Client: My target is a TfoX/Sxy family protein from an unclassified Mesorhizobium, possibly just one domain of it: MVERLRAALGQRAFTEQKMFGGTCFMLNGNMLIGTSKRGLLVRVGKAAHETAAARPHARPMEMGGRAMEGYVHVAPEGTATEADLDSWLDLALAFVETLPPKSKPAKVAKKRM

My starting antibody Fv is: VH: QVQLVQSGAELKKPGSSVKVSCKASGYRIRTSIINWVKQAPGQGLEWIGRIIPAIGLPHYNQDFKDKATLTVDKSTNTAYMELSSLRSEDTAVYYCARQQQAGALDWGQGTLVTVSS VL: DIQMTQSPSTLSASVGDRVTITCKASENVDNYLSWYQQKPGKAPKLLIYGASTLYTGVPSRFSGSGSGTDFTLTISSLQPDDFATYYCGQGYEDPFTFGQGTKVEVK

This is the structural model for those sequences.
Amino acid sequence: MVERLRAALGQRAFTEQKMFGGTCFMLNGNMLIGTSKRGLLVRVGKAAHETAAARPHARPMEMGGRAMEGYVHVAPEGTATEADLDSWLDLALAFVETLPPKSKPAKVAKKRM
Amino acid sequence: QVQLVQSGAELKKPGSSVKVSCKASGYRIRTSIINWVKQAPGQGLEWIGRIIPAIGLPHYNQDFKDKATLTVDKSTNTAYMELSSLRSEDTAVYYCARQQQAGALDWGQGTLVTVSS
Amino acid sequence: DIQMTQSPSTLSASVGDRVTITCKASENVDNYLSWYQQKPGKAPKLLIYGASTLYTGVPSRFSGSGSGTDFTLTISSLQPDDFATYYCGQGYEDPFTFGQGTKVEVK
């Protein structure tokens, strides 16, 4: 999955952040897509949330029983083809590219010191 | 080069409709949000709405919801705005714009629509 | 709707002058404030986004400051190419709204 995302992102200025159980792809300090053994966490934003969550093999993301609005979980079957992966990446890029760059350090970023 | 290229100027009669095209060059339109803005002669800027091309989802300024229809053709990498029931006050330059960080806009060259009897 | 108010509406200046244009939002827009330059017959050109970030290819004499409701565009030393109309715009909340414009003209 990580190699497929690197190839699809191409020449974009993205970063990778290692996380327990996966890799988080960042664009200008904002989370774009997270990988795990269970599939992808895709940041689609509030406006696209309902439409994206209704796609095949997708569901609203929940953390500790709480819904995370603007985030969708995609099971591995939902990214089986490169066209399926590109569809999810396009939607994430469309939203995340509209976010301001993170100008203040995240709590996680300070832990690296 | 990443840019938006719009269709040419239109001269229309009152009561007709017009469809303005906005073609993305140098990137896939599905990776962006496309906004539309009106500028009447000698006037400021007025936001019409936006569309999310990846899912075809439009959102309109309330003032334009009965005037404008926003669509996308992903196969031709082109967004469209259709204006219905044209009147003289619809005479303006119409811009499409790619949404950038923090709601900033990166503009196409504009399309003059003139409504004259 | 968030109203954007620019001051002044018109500004007469000479080459080399320091030019300051202000933009006030009726409600908080955080840093979702952009500045645009428009010349007659041309599309608006993005200068600054996120209140203070200079867009690629824009000369360093342009700068932006502010957050929340009060914003400033500064041209440190006006050049002949800078005579134009300037707009602020907010993208915090729909509908996106713009200031009425500030025309910078030759003194």
């Amino acid at each position: 999955m990580v190699e497929r995302l690197r190839a699809a992102l191409g020449q974009r200025a993205f970063t990778e952040q290692k996380m327990f159980g996966g890799t988080c792809f960042m664009l200008n300090g904002n989370m774009l897509i997270g990988t795990s053994k269970r599939g992808l966490l895709v940041r689609v934003g509030k406006a696209a949330h309902e439409t994206a969550a209704a796609r095949p093999h997708a569901r609203p993301m929940e953390m500790g029983g709480r819904a995370m609005e603007g985030y969708v979980h995609v099971a591995p079957e939902g990214t089986a083809t490169e066209a399926d992966l590109d569809s999810w990446l396009d939607l994430a890029l469309a939203f995340v590219e509209t976010l301001p760059p993170k100008s203040k350090p995240a709590k996680v970023a300070k832990k690296r010191m | 080069q990443v840019q938006l290229v719009q269709s040419g100027a239109e001269l229309k009669k009152p009561g007709s409709s017009v469809k303005v095209s906005c073609k993305a060059s140098g990137y896939r339109i599905r990776t962006s949000i496309i906004n539309w803005v009106k500028q009447a002669p000698g006037q400021g800027l007025e936001w019409i709405g936006r569309i999310i091309p990846a899912i075809g989802l439009p959102h309109y300024n309330q003032d334009f919801k009965d005037k404008a229809t926003l669509t996308v053709d992903k196969s031709t990498n082109t967004a469209y705005m259709e204006l219905s029931s044209l009147r003289s006050e619809d005479t303006a330059v119409y811009y499409c714009a790619r949404q950038q960080q923090a709601g900033a806009l990166d503009w196409g060259q504009g399309t003059l629509v003139t409504v004259s009897s | 709707d968030i109203q954007m108010t620019q001051s002044p509406s018109t500004l007469s200046a000479s080459v080399g002058d320091r030019v300051t244009i202000t933009c006030k939002a009726s409600e908080n827009v955080d840093n979702y404030l952009s500045w645009y330059q428009q010349k007659p017959g041309k599309a608006p050109k993005l200068l600054i986004y996120g209140a203070s970030t200079l867009y690629t290819g824009v000369p360093s004499r342009f700068s932006g400051s502010g957050s929340g409701t009060d914003f400033t565009l500064t041209i440190s030393s006006l050049q002949p190419d800078d005579f134009a109309t300037y707009y602020c715009g907010q993208g915090y909340e729909d509908p996106f709204t713009f200031g009425q414009g500030t025309k910078v003209e030759v003194k």

Where do they meet?

Consultant: On a mostly helical surface. Each effect is derived by comparing predicted interfaces, so structures and outcomes alike are computed rather than measured. Numbering is sequential along each chain, and antibody residues are marked heavy or light.

In CDR-H1, heavy R28 and R30 form salt bridges with target D90, while heavy T31 and I33 lie along the same helix. CDR-H2 covers target A48, T51 and L91. In CDR-H3, heavy R98 pairs with target E97, and the following residues reach target T98 and P101. Light Y32 rests on target P100.

We compare each candidate with the template, the best design so far.

Client: Does heavy A54W+I55Q improve affinity for the target?

Consultant: No, predicted affinity drops sharply. In CDR-H2, heavy A54 sits against target L91, and heavy I55 against target A48, T51 and L91. The candidate has no reliable pose. Added bulk or added polarity could each spoil this largely nonpolar fit, but I can't separate them.

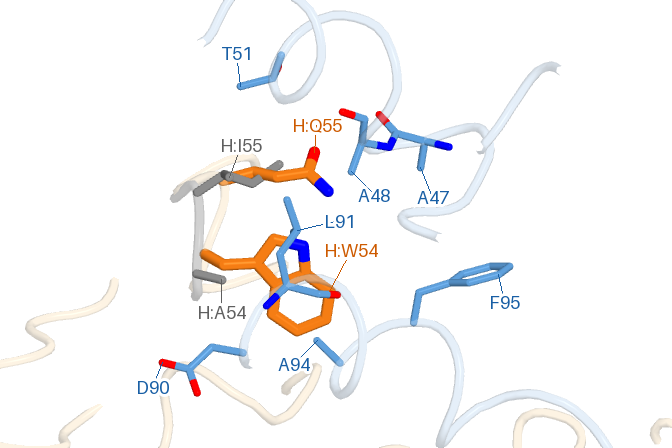
Heavy A54W+I55Q laid onto the template's pose near target A48, T51 and L91, with old side chains gray, new ones orange and target residues blue. Here and below, any dashes link polar atoms that lie close in one sampled model; the text counts only contacts that most of the models share.

Client: Is heavy S32R harmful or helpful to the complex?

Consultant: Very harmful, the prediction says. Heavy S32 in CDR-H1 only grazes target A94, and with arginine the antibody finds no convincing position. There may be too little room for a long side chain.

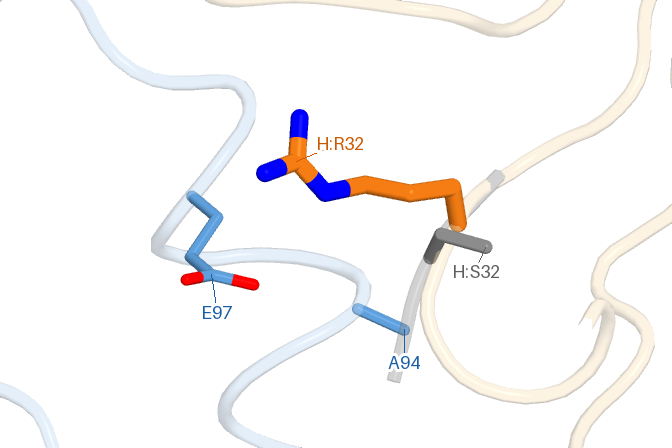
Heavy S32R with target A94 and E97.

Client: Does heavy S32Y improve binding, or is it a liability?

Consultant: It's a major predicted liability. The faint touch on target A94 again gives way to an uncertain pose. Since a charged chain and a neutral ring fare alike, I suspect size.

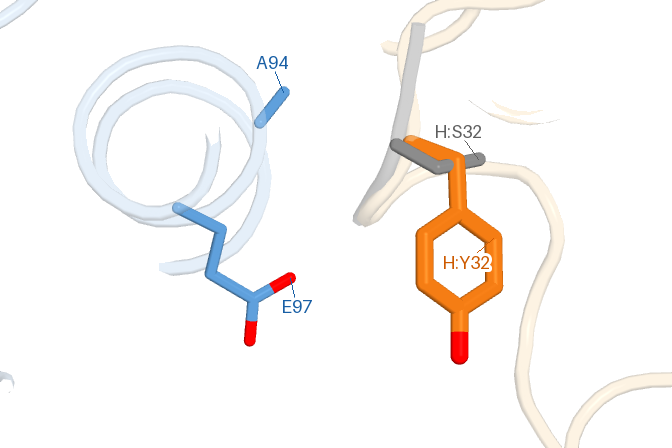
Heavy S32Y with target A94 and E97.

Client: Could you tell me whether heavy A102W improves affinity?

Consultant: Yes, predicted affinity improves. Heavy A102 in CDR-H3 offers a backbone hydrogen bond to target T98. That bond doesn't appear in this model, but the tryptophan lies against target P100. Aromatic faces pair well with proline rings, which probably explains the gain. This becomes the template.

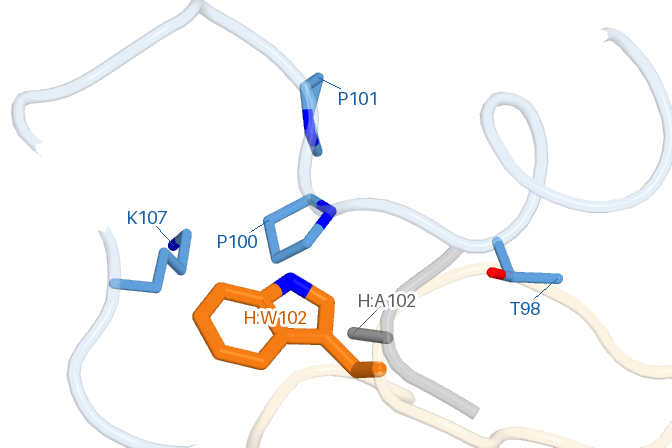
Heavy A102W with target T98, P100 and P101.

Client: Would heavy A54V hurt or help?

Consultant: It hurts badly in the model. Alanine fits against target L91, whereas valine leaves no dependable pose. Both are nonpolar, so even a small branched side chain seems too much here.

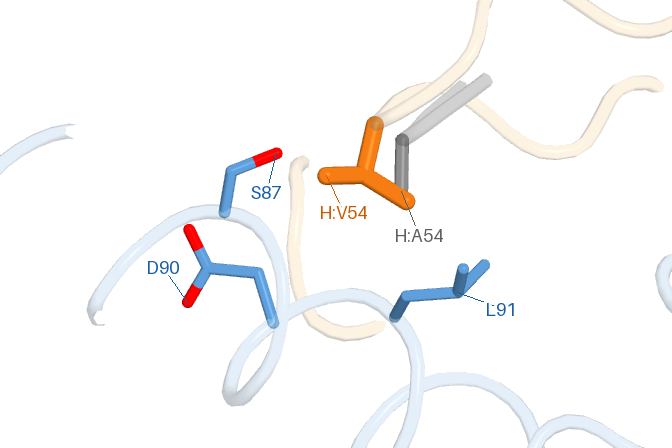
Heavy A54V with target S87, D90 and L91.

Client: Is heavy Q99M a gain for binding or a liability?

Consultant: A predicted gain. Both residues at this CDR-H3 position press against target T98, so the contacts alone don't explain it. Methionine's flexible, nonpolar chain may suit the threonine's methyl group better than an amide does. We carry it forward alongside heavy W102.

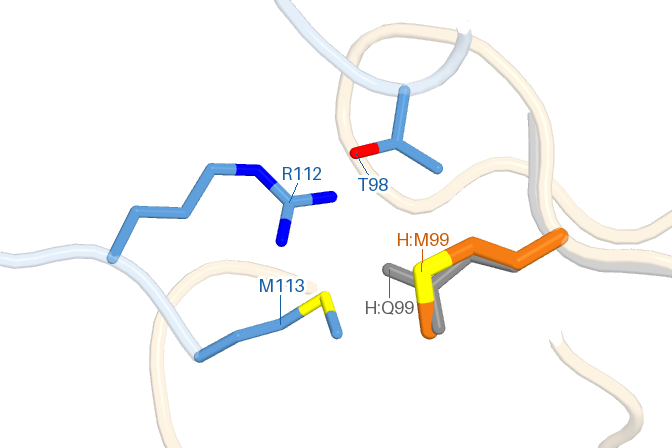
Heavy Q99M with target T98, R112 and M113.

Client: Does heavy W102F raise affinity?

Consultant: No, computed affinity drops. In the current template, heavy W102 touches target P100 and also shows the backbone hydrogen bond to target T98. Phenylalanine keeps only the proline contact. The larger ring may seat the loop better, and tryptophan stays.

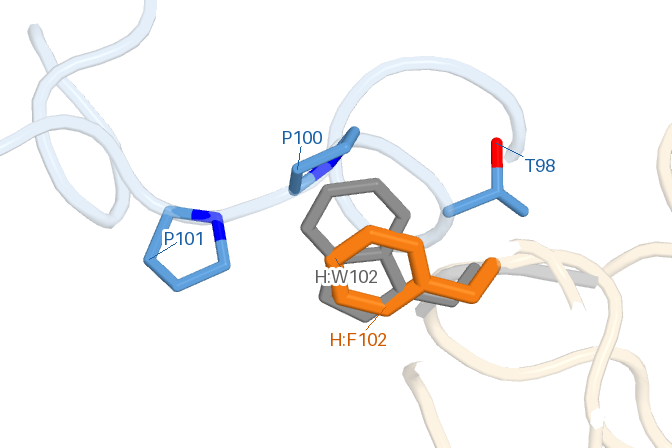
Heavy W102F with target T98, P100 and P101.

Client: Is heavy R50V helpful or harmful?

Consultant: It's predicted to be very harmful. Heavy R50 in CDR-H2 has no consistent contact with the target, yet valine leaves the pose in doubt. No lost interaction across the interface accounts for that.

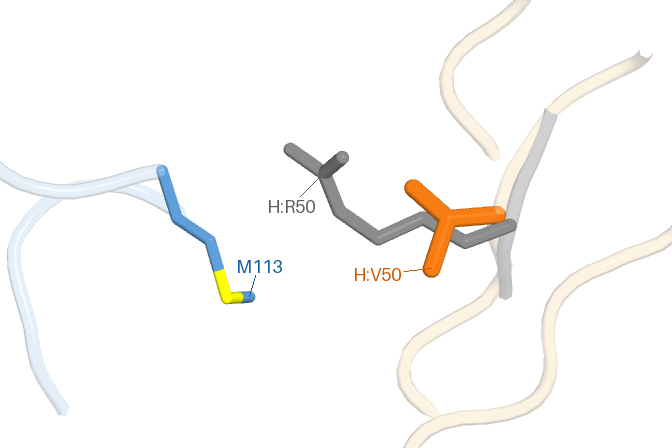
Heavy R50V laid onto the template's pose, with target M113.

Client: Does heavy R30P improve binding, or work against it?

Consultant: Neither; it's neutral in the prediction. Proline still rests on target D90 but gives up the arginine's salt bridge. That bridge seems dispensable, perhaps because heavy R28 also pairs with the aspartate. With nothing gained, the template keeps heavy R30.

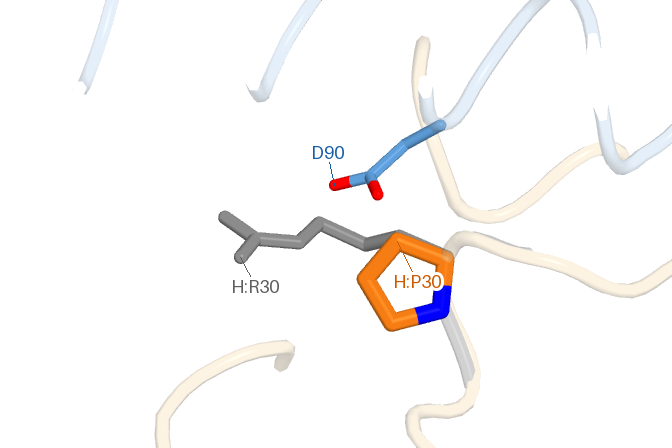
Heavy R30P with target D90.

Client: Can you tell me whether heavy R50S improves affinity?

Consultant: No, predicted affinity falls steeply. Neither arginine nor serine holds a lasting target contact. With both shorter replacements faring poorly, I infer that heavy R50 supports the antibody's own loops, though the contacts can't confirm it.

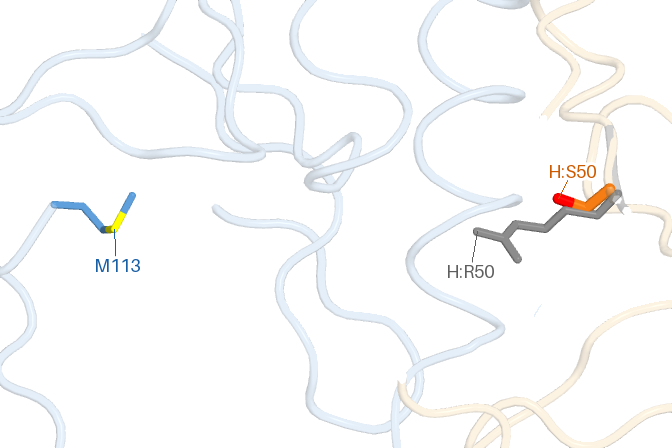
Heavy R50S with target M113.

Client: Does heavy L57K harm or help the complex?

Consultant: It does great harm in the model. Heavy L57 in CDR-H2 skims target A47, A48 and T51. Lysine gains a hydrogen bond to the backbone of target A47, but heavy W102 loses its bond to target T98. A charge beside this mostly nonpolar patch may shift the whole fit.

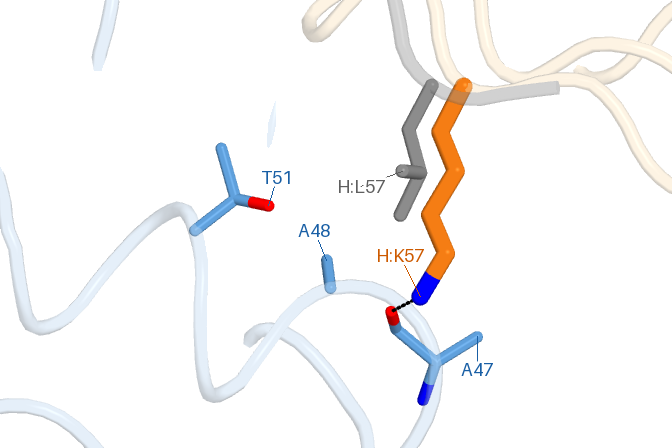
Heavy L57K with target A47, A48 and T51.

Client: Is heavy L57W+Q101Y an improvement or a liability?

Consultant: A severe liability for predicted binding. In the template, heavy L57 brushes the helix around target A48, and heavy Q101 lies against target P101. With both rings added, no clear pose emerges. Either could crowd its surroundings, and I can't say which.

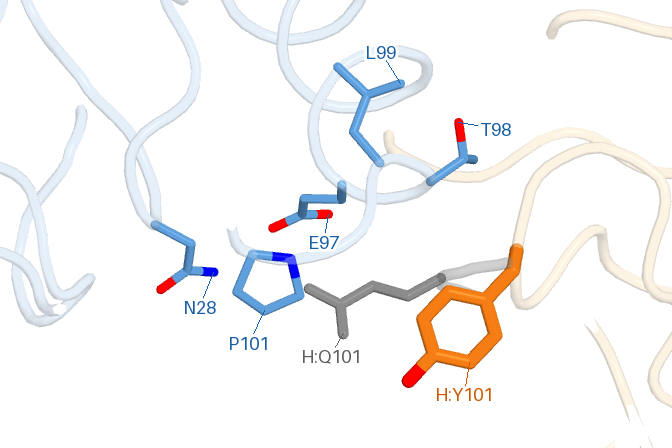
Heavy Q101Y with target E97, T98, L99 and P101.

Client: Does heavy I33N+R98Y strengthen affinity?

Consultant: No, modelled affinity drops a long way. Heavy I33 provides a nonpolar contact with target A94, and heavy R98 the salt bridge to target E97. The candidate removes both the hydrophobic side chain and the charge, and its placement becomes unreliable. Either loss might be responsible.

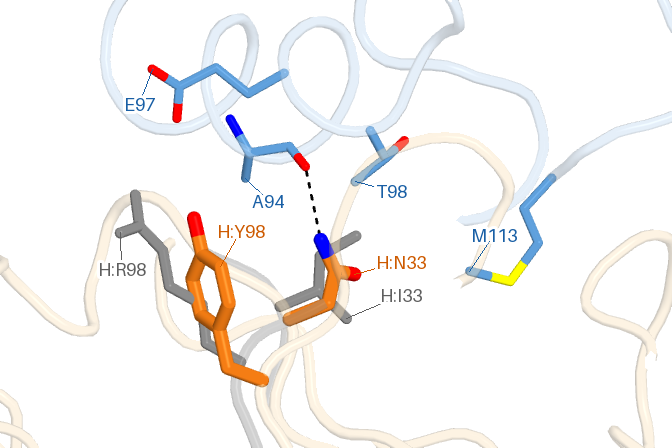
Heavy I33N+R98Y with target A94, E97 and T98.

Client: Is light Y32W harmful or helpful?

Consultant: Helpful, by the prediction. In the current template, light Y32 in CDR-L1 only just reaches target P100, while tryptophan settles against it. Heavy Q101 also gains a backbone hydrogen bond with target E97. Heavy R28 comes close to target R12, an unfavorable pairing of like charges, but the better cover on the proline appears to outweigh it. Light W32 joins the template.

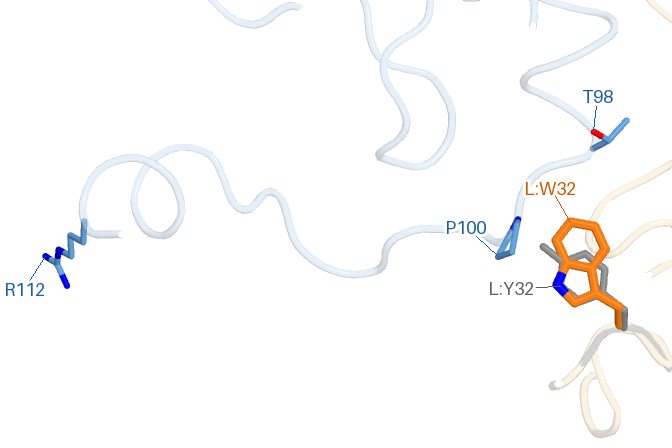
Light Y32W with target T98, P100 and R112.

Client: Does heavy T31S+A54V improve binding, or is it a liability?

Consultant: It's a large predicted liability. Serine keeps heavy T31's contacts with target D90 and L93 and adds a backbone hydrogen bond to target A94. Valine touches target S87 as well as L91. Those extra contacts don't explain the loss. I suspect the valine, which was damaging alone on an earlier template, but the serine's own effect is unknown.

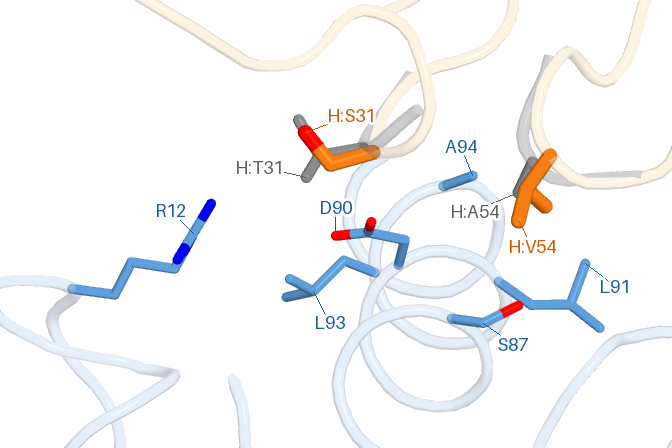
Heavy T31S+A54V with target S87, D90, L91, L93 and A94.

Client: Would heavy H59M improve affinity?

Consultant: No, predicted affinity is steady. Heavy H59 in CDR-H2 hardly meets target A47, and methionine makes firmer contact. One alanine at the edge of the site probably offers too little surface to matter. The histidine stays.

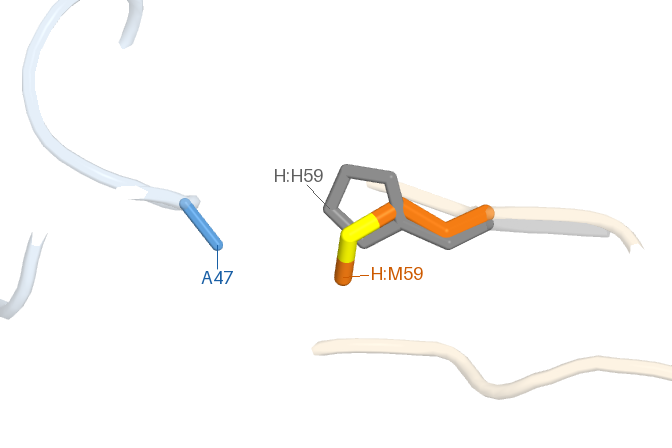
Heavy H59M with target A47.

Client: Is heavy R30E+I55S helpful or harmful to the complex?

Consultant: Strongly harmful in the prediction, with no trustworthy pose. Glutamate puts a negative charge where arginine pairs with target D90, and serine removes the isoleucine's cover over target A48, T51 and L91. The proline candidate suggests that merely losing the salt bridge is tolerable. Repulsion or lost packing is likelier, though they can't be told apart here.

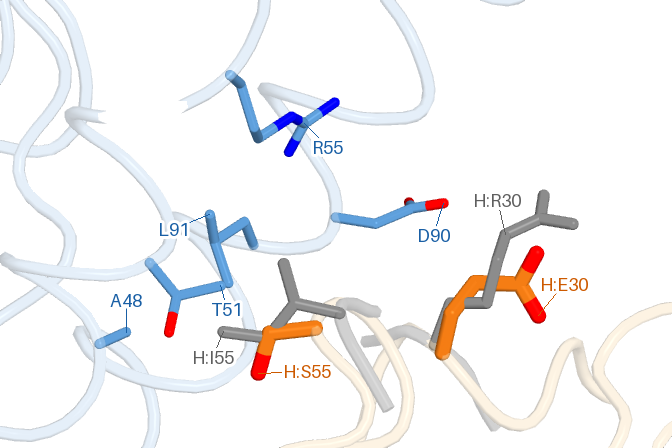
Heavy R30E+I55S with target A48, T51, D90 and L91.

Client: Does heavy I33L+Q100K improve binding, or is it a liability?

Consultant: It improves predicted binding. In the template, heavy I33 contacts only target A94, while leucine reaches target T98 too. Heavy K100, like the glutamine before it, merely brushes target E97 and T98; its charge may complement the glutamate, but no salt bridge appears. Elsewhere, heavy I52 now meets target A48, and heavy Q101 hydrogen bonds to the backbone of target L99. Neither mutation can take the credit alone, and both enter the template.

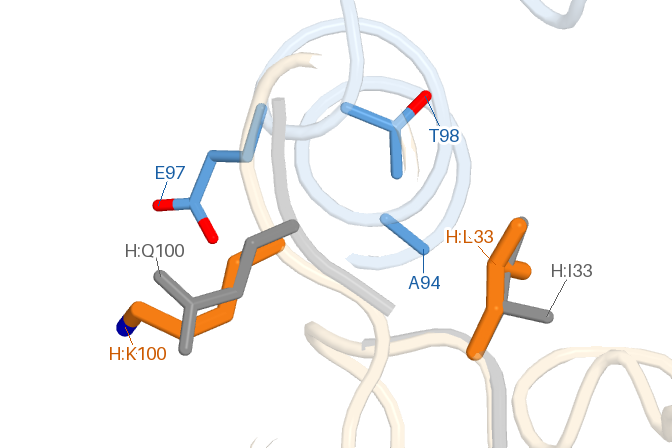
Heavy I33L+Q100K with target A94, E97 and T98.

Client: Which design is best overall?

Consultant: The one carrying heavy I33L+Q99M+Q100K+A102W and light Y32W. Its modelled interface is confident, and its predicted binding is far better than that of the starting antibody.

Its sequence is: VH: QVQLVQSGAELKKPGSSVKVSCKASGYRIRTSLINWVKQAPGQGLEWIGRIIPAIGLPHYNQDFKDKATLTVDKSTNTAYMELSSLRSEDTAVYYCARMKQWGALDWGQGTLVTVSS VL: DIQMTQSPSTLSASVGDRVTITCKASENVDNWLSWYQQKPGKAPKLLIYGASTLYTGVPSRFSGSGSGTDFTLTISSLQPDDFATYYCGQGYEDPFTFGQGTKVEVK

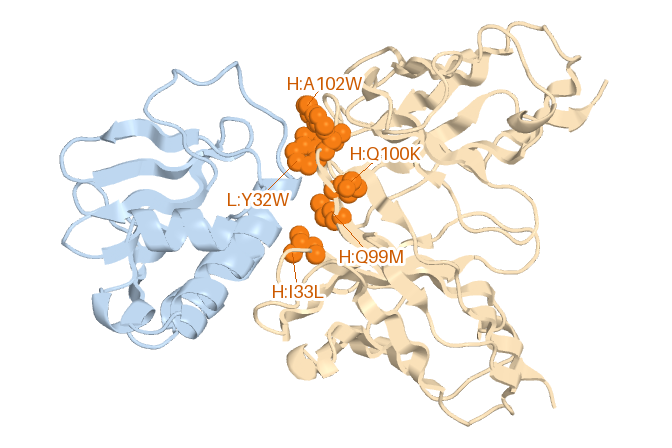
The whole final complex, with the target pale blue, the antibody pale orange and side chains that differ from the start as orange spheres.

Client: So what does this target want from a binder?

Consultant: The predictions favor broad aromatic side chains around target P100, with tryptophan at both heavy 102 and light 32. Around target A94 and T98 they favor medium-sized nonpolar ones: methionine at heavy 99 and leucine at heavy 33, the latter seen only together with heavy K100. Heavy Q101 and W102 add hydrogen bonds to the backbone from target E97 to L99.

The patch formed by target A48, T51 and L91 appears to want a small alanine at heavy 54 beside a hydrophobic isoleucine at heavy 55. The best design also keeps heavy R28 facing target D90 and heavy R98 facing target E97, though neither is tested alone. Heavy 30 and 59 allow some variation.

The predictions argue against enlarging heavy S32 or A54, putting lysine at heavy 57, or shortening heavy R50, even though it has no steady hold on the target. Polar replacements at heavy 33 or 55 and an acid facing target D90 are also suspect, but that evidence comes only from paired mutations.